# Shaping a minibinder for a Bdellovibrio HPt domain

The target, an HPt domain-containing protein from Bdellovibrio (possibly one domain of it): MSGMTVPLDAKQKYLSRRLAELAKIQEMAHAPDWEFVIKVGHQIKGNAKTFEFPSLSHLGARLEEAGNVKDPHLLKDVCDELQANLESLNQNLTSSV

The starting binder, 86 residues long: MSEVEKYYREVKEFLLKYVEHFKKGYADLDEVKEYIRRIVKYQFRIVKKKFSPEEAEILIIMLKILYEELLKELERIEEERKKKKQ

Predicted structure:
Amino acid sequence: MSGMTVPLDAKQKYLSRRLAELAKIQEMAHAPDWEFVIKVGHQIKGNAKTFEFPSLSHLGARLEEAGNVKDPHLLKDVCDELQANLESLNQNLTSSV
Amino acid sequence: MSEVEKYYREVKEFLLKYVEHFKKGYADLDEVKEYIRRIVKYQFRIVKKKFSPEEAEILIIMLKILYEELLKELERIEEERKKKKQ
Repeated sequence: MSGMTVPLDAKQKYLSRRLAELAKIQEMAHAPDWEFVIKVGHQIKGNAKTFEFPSLSHLGARLEEAGNVKDPHLLKDVCDELQANLESLNQNLTSSV
Repeated sequence: MSEVEKYYREVKEFLLKYVEHFKKGYADLDEVKEYIRRIVKYQFRIVKKKFSPEEAEILIIMLKILYEELLKELERIEEERKKKKQ
């Protein structure tokens, strides 16, 4: 679609919501809500490219897989990587570019 | 087609992507409503800069109507989902 881009405040809201969801998952890491993990992973997998964050799509798929197999080690690894990527993307939006 | 009609159609097609996200389960209802609201408000600013005052007024009315129609569609989809789960 020519010319239409996601406005900055919508991108910021997107990243903020994903960071909040990730924080909830990490708070429950001792007894994970696997259904919530699957939901968040599925949503990021499906929507990240539309918000112009294509690098997050594969991380969403990995998060969903962690929930599907109920693997706490995969969950921790994906959450750490998601946290770093979300923070980096958020910094890029708030910097001079 | 006129530049007003072309612009309106582009905005509508862009917003429909977010309704599709909700249909596919890629976003919750409150999330999609919020994105649509933010995008429409952003378009009000663009319209005022890009078009004459008369054209901008027409587009803002059209975009407000579109916004309300999309909210109704989202609510209709949500109600259908609740019926299927019951």

The target site combines an N-terminal loop (S2 to P7) with helical stretches spanning D9 to R18 and K39 to F51. The binder meets it with helix 1, helix 2 and the loop between them. All structures and outcomes here are computed, not measured. Each variant changes the baseline, the best binder so far, and is compared with it.

## Helix 2 and the binder's loop

E31Q alters a helix 2 glutamate that forms salt bridges with target R17 and R18. Is predicted binding preserved? No, it is greatly reduced. Glutamine still lies against R17 and hydrogen-bonds to target Q43, but the salt bridges are gone. These arginines probably need a charged partner.

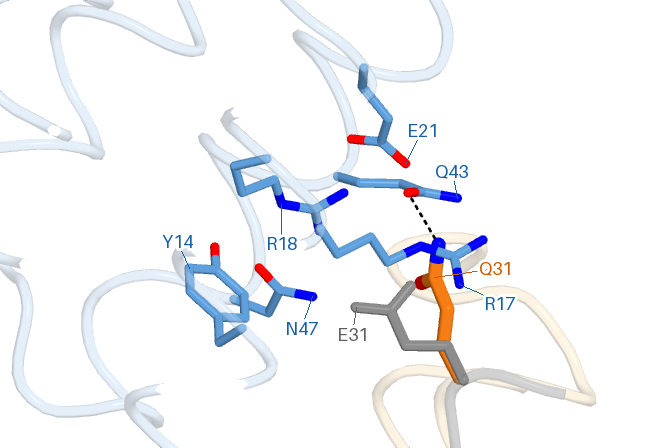
E31Q near target R17, R18 and Q43, with the old side chain gray, the new one orange and target residues blue. The close-ups each come from a single predicted structure, whose polar contacts are dashed; a bond that most other predictions lack is treated as absent in the text.

I39V+F44K changes helix 2, where I39 rests on target P7 and F44 has no steady target contact. Is the pair tolerated without loss of predicted affinity? No, much is lost, and no reliable pose emerges. Valine may fall short of P7, or lysine may disturb the binder's fold; the effects cannot be separated.

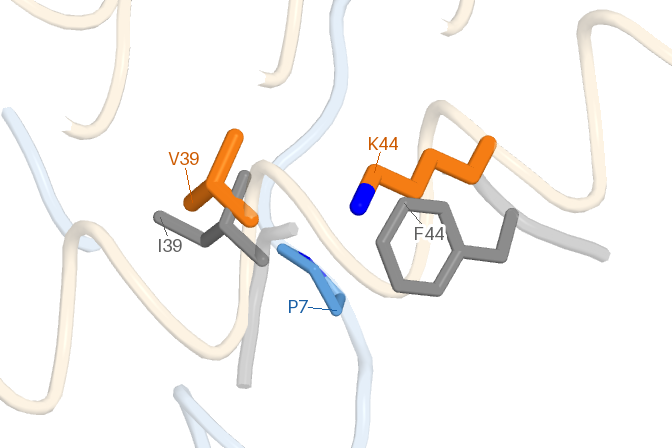
I39V+F44K with target P7.

Y26K replaces a loop tyrosine that lies against target H42 and G46 and hydrogen-bonds through its backbone to N47. Does the modelled binder become less sticky? Yes, it does. Lysine keeps the G46 and N47 contacts but leaves H42. Its positive charge may suit this already basic surface poorly.

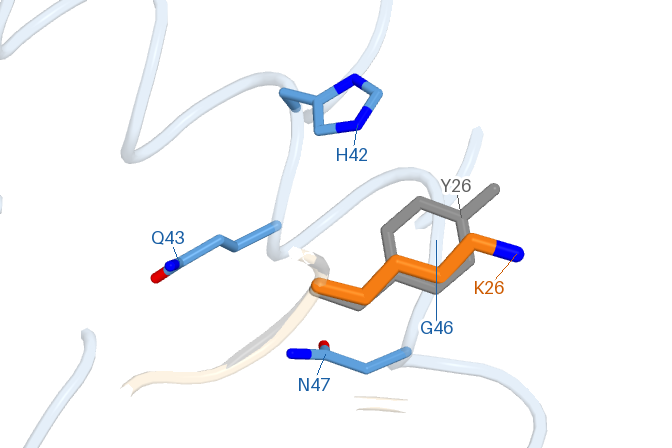
Y26K beside target H42, G46 and N47.

A27Q enlarges a loop residue that only grazes target Q43. Is predicted binding preserved? Yes, essentially. Glutamine reaches target N47 and F51, while binder E34 loses touch with target K13. Added contact brings no clear gain, so the baseline stays.

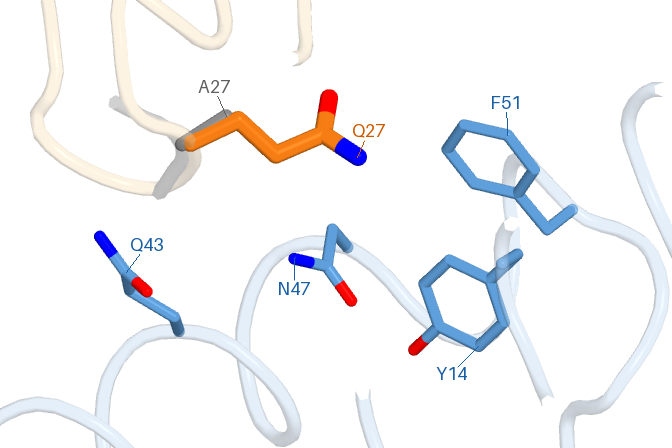
A27Q among target Y14, Q43, N47 and F51.

Y42H swaps the helix 2 ring that sits on target P7. Is it tolerated without loss of predicted affinity? Yes, and affinity even improves, so this variant becomes the baseline. Histidine sits on P7 too. A smaller ring may fit more comfortably, though the contacts do not explain the gain.

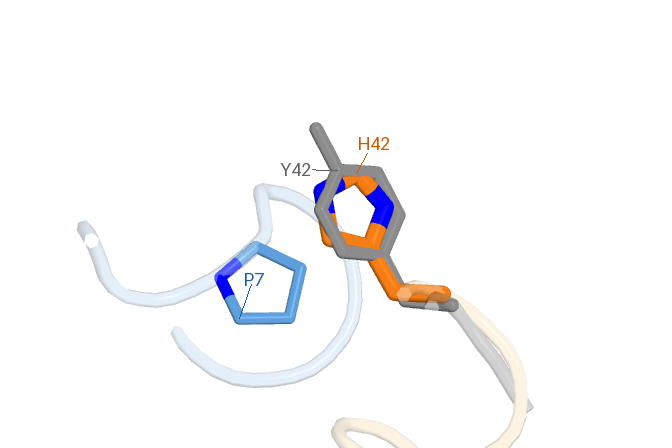
Y42H against target P7.

## The faces of both helices

Y18E replaces a helix 1 tyrosine nestled against target T50 and F51. Does the modelled binder become less sticky? Yes, far less, and it has no dependable pose. Removing a ring and putting a charge against this largely nonpolar patch is probably costly.

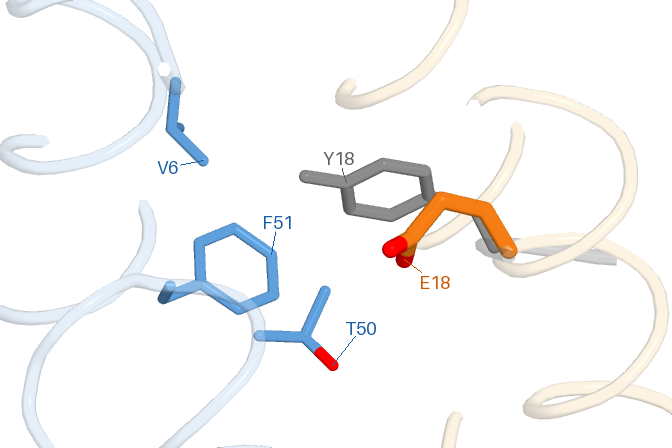
Y18E laid onto the earlier design's pose, with target V6, T50 and F51.

R38W replaces a helix 2 arginine that lies along target D9, A10 and K13, pairing with D9 despite K13's nearby positive charge. Is predicted binding preserved? No, it falls sharply. Tryptophan touches only K13, which gains a salt bridge with binder E34. That apparently cannot make up for losing D9 and A10.

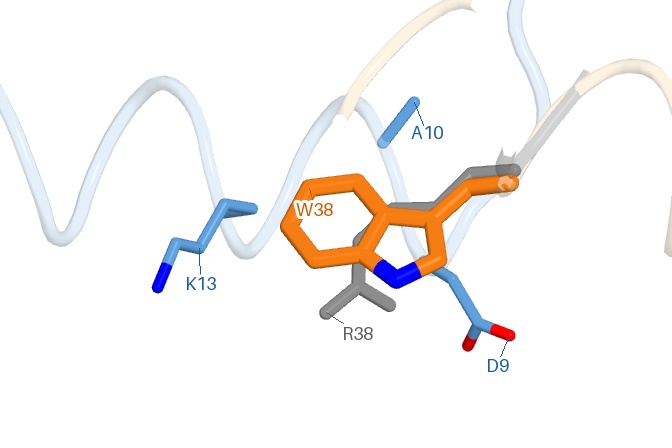
R38W beside target D9, A10 and K13.

E31D shortens the glutamate paired with target R17 and R18. Is it tolerated without loss of predicted affinity? No, the loss is large. Aspartate holds R17 but misses R18, and binder D30 also loses its bridge to R17. Together with E31Q, this suggests that the position needs both charge and reach.

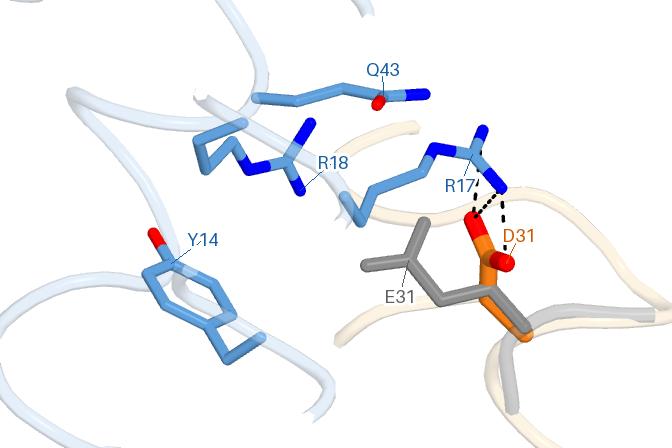
E31D near target R17 and R18.

E10K+F14K changes helix 1, where E10 brushes target S2 and M4, and F14 covers M4, T5 and V6. Does the modelled binder become less sticky? Yes, much less. Both lysines touch M4, and K14 hydrogen-bonds to the backbone of M4 and T5. The V6 contact disappears, and binder R38 stops packing against target D9. Losing the nonpolar ring is a plausible cause, but neither change is tested alone.

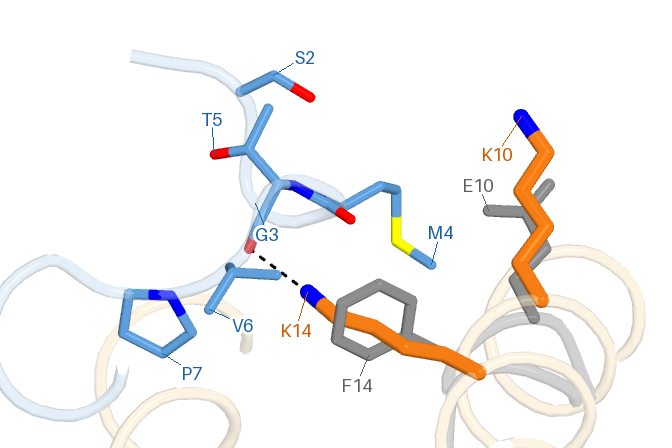
E10K+F14K along target residues S2 to P7.

## The binder's loop and its neighbors

G25N adds a side chain to a loop glycine that scarcely meets target H42 and Q43. Is predicted binding preserved? No, it is greatly reduced, with no convincing pose. The turn may depend on glycine's backbone freedom, or lack room for a side chain.

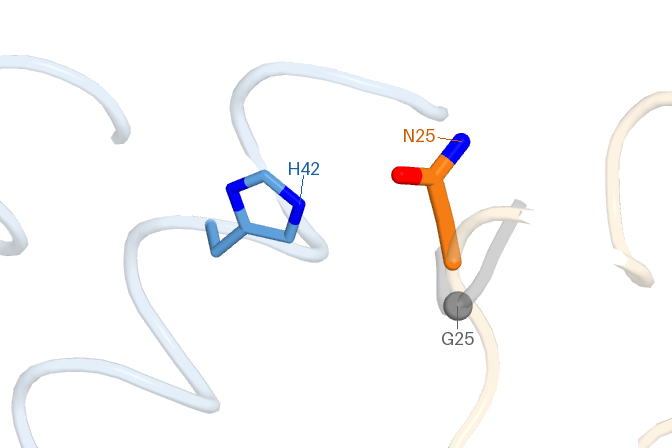
G25N laid onto the earlier design's pose, with target H42.

Y18F removes the hydroxyl from the ring against target T50 and F51. Is it tolerated without loss of predicted affinity? Yes, affinity improves, and the change joins Y42H in the baseline. Phenylalanine keeps the same partners. Considering Y18E too, this patch seems to prefer a wholly nonpolar ring.

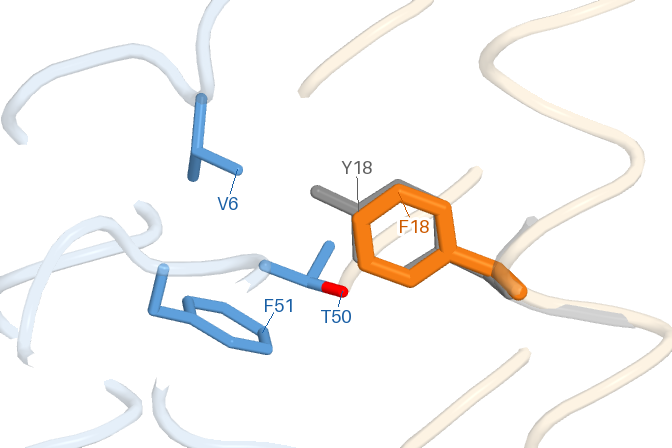
Y18F near target V6, T50 and F51.

Y26E+E34D changes the loop tyrosine contacting target H42, G46 and N47, and the helix 2 glutamate leaning on target K13. Does the modelled binder become less sticky? No, it becomes stickier, and both changes enter the baseline. E26 keeps G46 and the backbone bond to N47, while binder K24 gains a backbone hydrogen bond to target H42. D34 hardly reaches K13, and binder R38 packs against that lysine as Y35 leaves it. A negative loop may suit the basic surface, consistent with Y26K, but neither change can take sole credit.

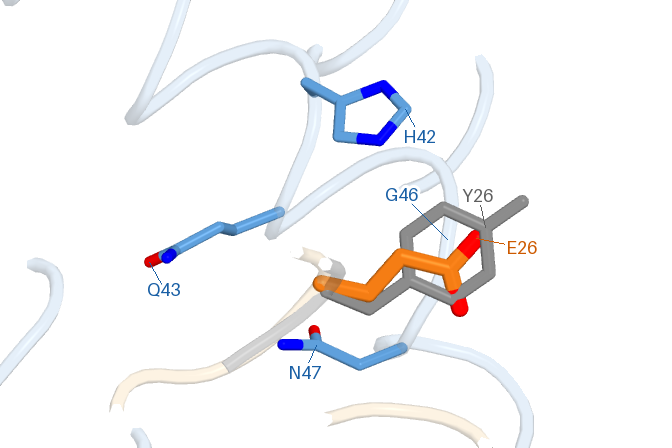
Y26E beside target H42, G46 and N47.

V11Q+D30N changes a helix 1 valine touching target M4 and a helix 2 aspartate paired with target R17. Is predicted binding preserved? No, it is reduced. Q11 merely skims target G3 and M4, and N30 has no lasting contact. Binder Y7 also leaves M4, although Y35 regains target K13. Either looser packing or the missing salt bridge could be responsible.

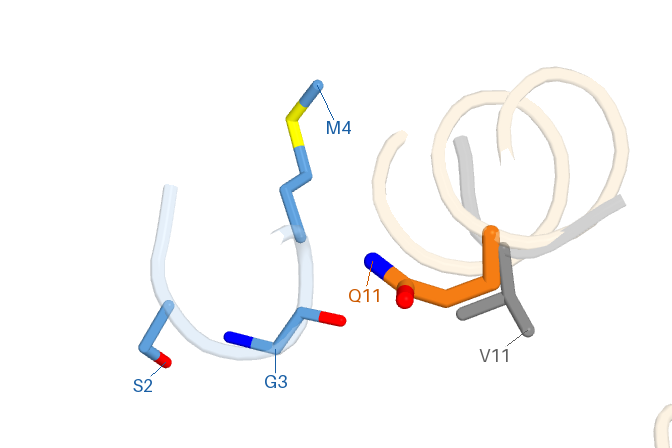
V11Q near target S2, G3 and M4.

E26N+Y35I changes the loop residue at target G46 and N47, and a helix 2 ring against target Y14 and F51. Is the pair tolerated without loss of predicted affinity? Yes, affinity is about unchanged, and the baseline stays. N26 keeps the old contacts and hydrogen-bonds to target H42, while binder K24 loses its bond there. I35 retains only F51. Target R17 gains a salt bridge with binder D34 but loses those with D28 and E31. Gains and losses may cancel.

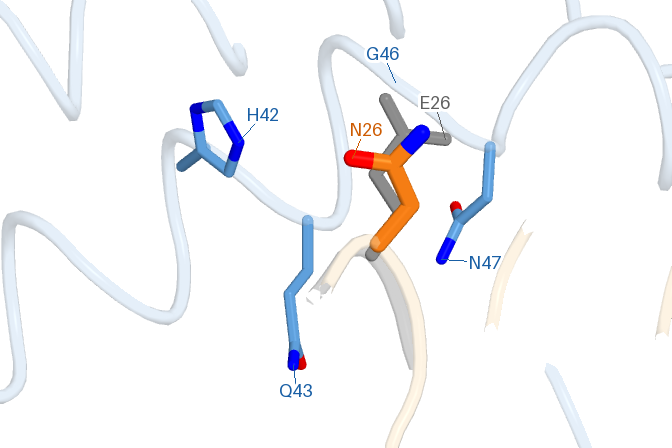
E26N beside target H42, G46 and N47.

## Around the target's N-terminal loop and T50

I39R replaces the isoleucine resting on target P7. Does the modelled binder become less sticky? Yes, markedly. Arginine still touches P7 and hydrogen-bonds to the backbone of target T5, but binder Y35 trades target Y14 for P7 and A10. A long, charged side chain probably disrupts the nonpolar fit.

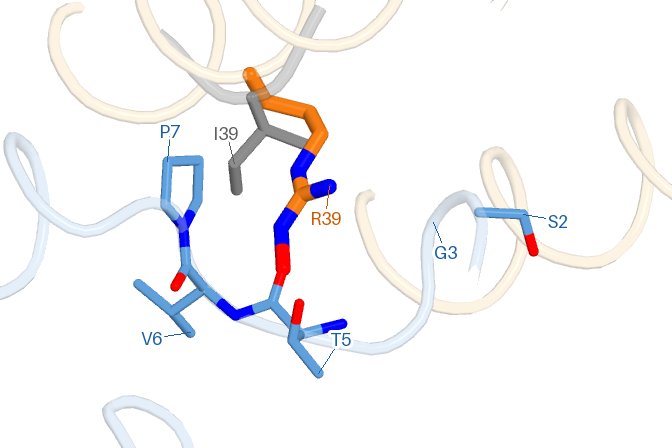
I39R near target T5, V6 and P7.

F18R+E26D replaces the ring against target T50 and F51 and shortens the loop residue at target G46 and N47. Is predicted binding preserved? No, it drops steeply, and no trustworthy pose is found. Charge at position 18 is the likelier problem, given Y18E, though E26D may contribute.

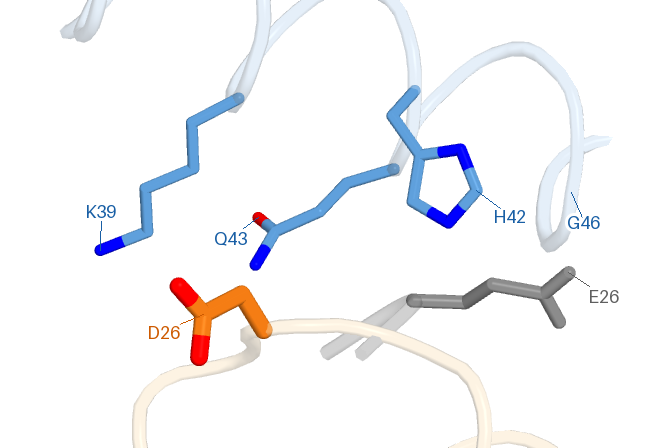
E26D laid onto the earlier design's pose, with target K39, H42, Q43 and G46.

F14L+G25T changes the ring covering target M4, T5 and V6, and the glycine near target H42 and Q43. Is the pair tolerated without loss of predicted affinity? No, the loss is large and the pose uncertain. G25N suggests that replacing the glycine could be enough, so leucine's own effect remains unknown.

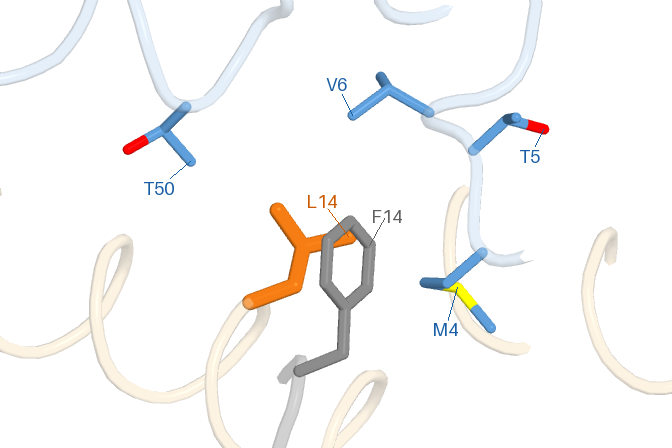
F14L near target M4, T5, V6 and T50.

## What this target wants

The best design carries Y18F+Y26E+E34D+Y42H. Its modelled interface is confident, and its predicted binding is far better than the starting binder's.

Its sequence: MSEVEKYYREVKEFLLKFVEHFKKGEADLDEVKDYIRRIVKHQFRIVKKKFSPEEAEILIIMLKILYEELLKELERIEEERKKKKQ

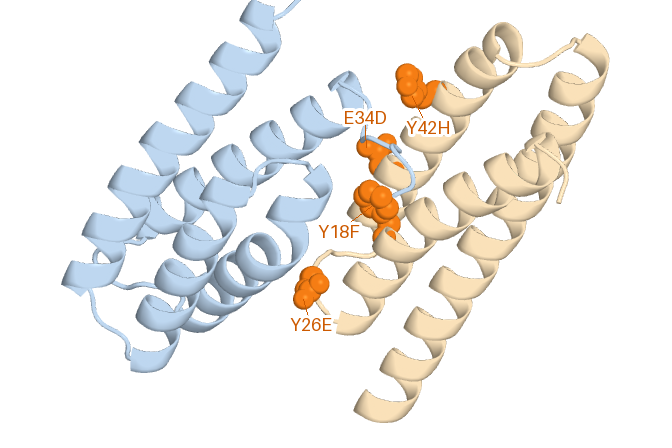
The final complex, with the target pale blue, the binder pale orange and side chains that differ from the start as orange spheres.

The predictions favor nonpolar cover for the target's nonpolar patches. Binder F18 suits target T50 and F51, with binder H21 hydrogen-bonding to T50 nearby. Binder I39 and the compact H42 ring suit target P7. Binder Y7, V11 and F14 cover the target's N-terminal loop, though evidence for V11 and F14 comes only from paired changes.

They also favor complementary charges: a full-length glutamate at binder position 31 for target R17 and R18, supported by D28 and D30, and arginine at 38 for target D9. The binder's loop does best with glycine at 25, and with E26 accompanied by D34. Positions 27 and 35 appear more forgiving, the latter only as tested with E26N.

The predictions argue against charge at binder position 18, arginine at 39, lysine at 26 or a side chain at 25. They also discourage trading packing or salt bridges for new hydrogen bonds, which accompany large predicted losses in E31Q, E10K+F14K and I39R.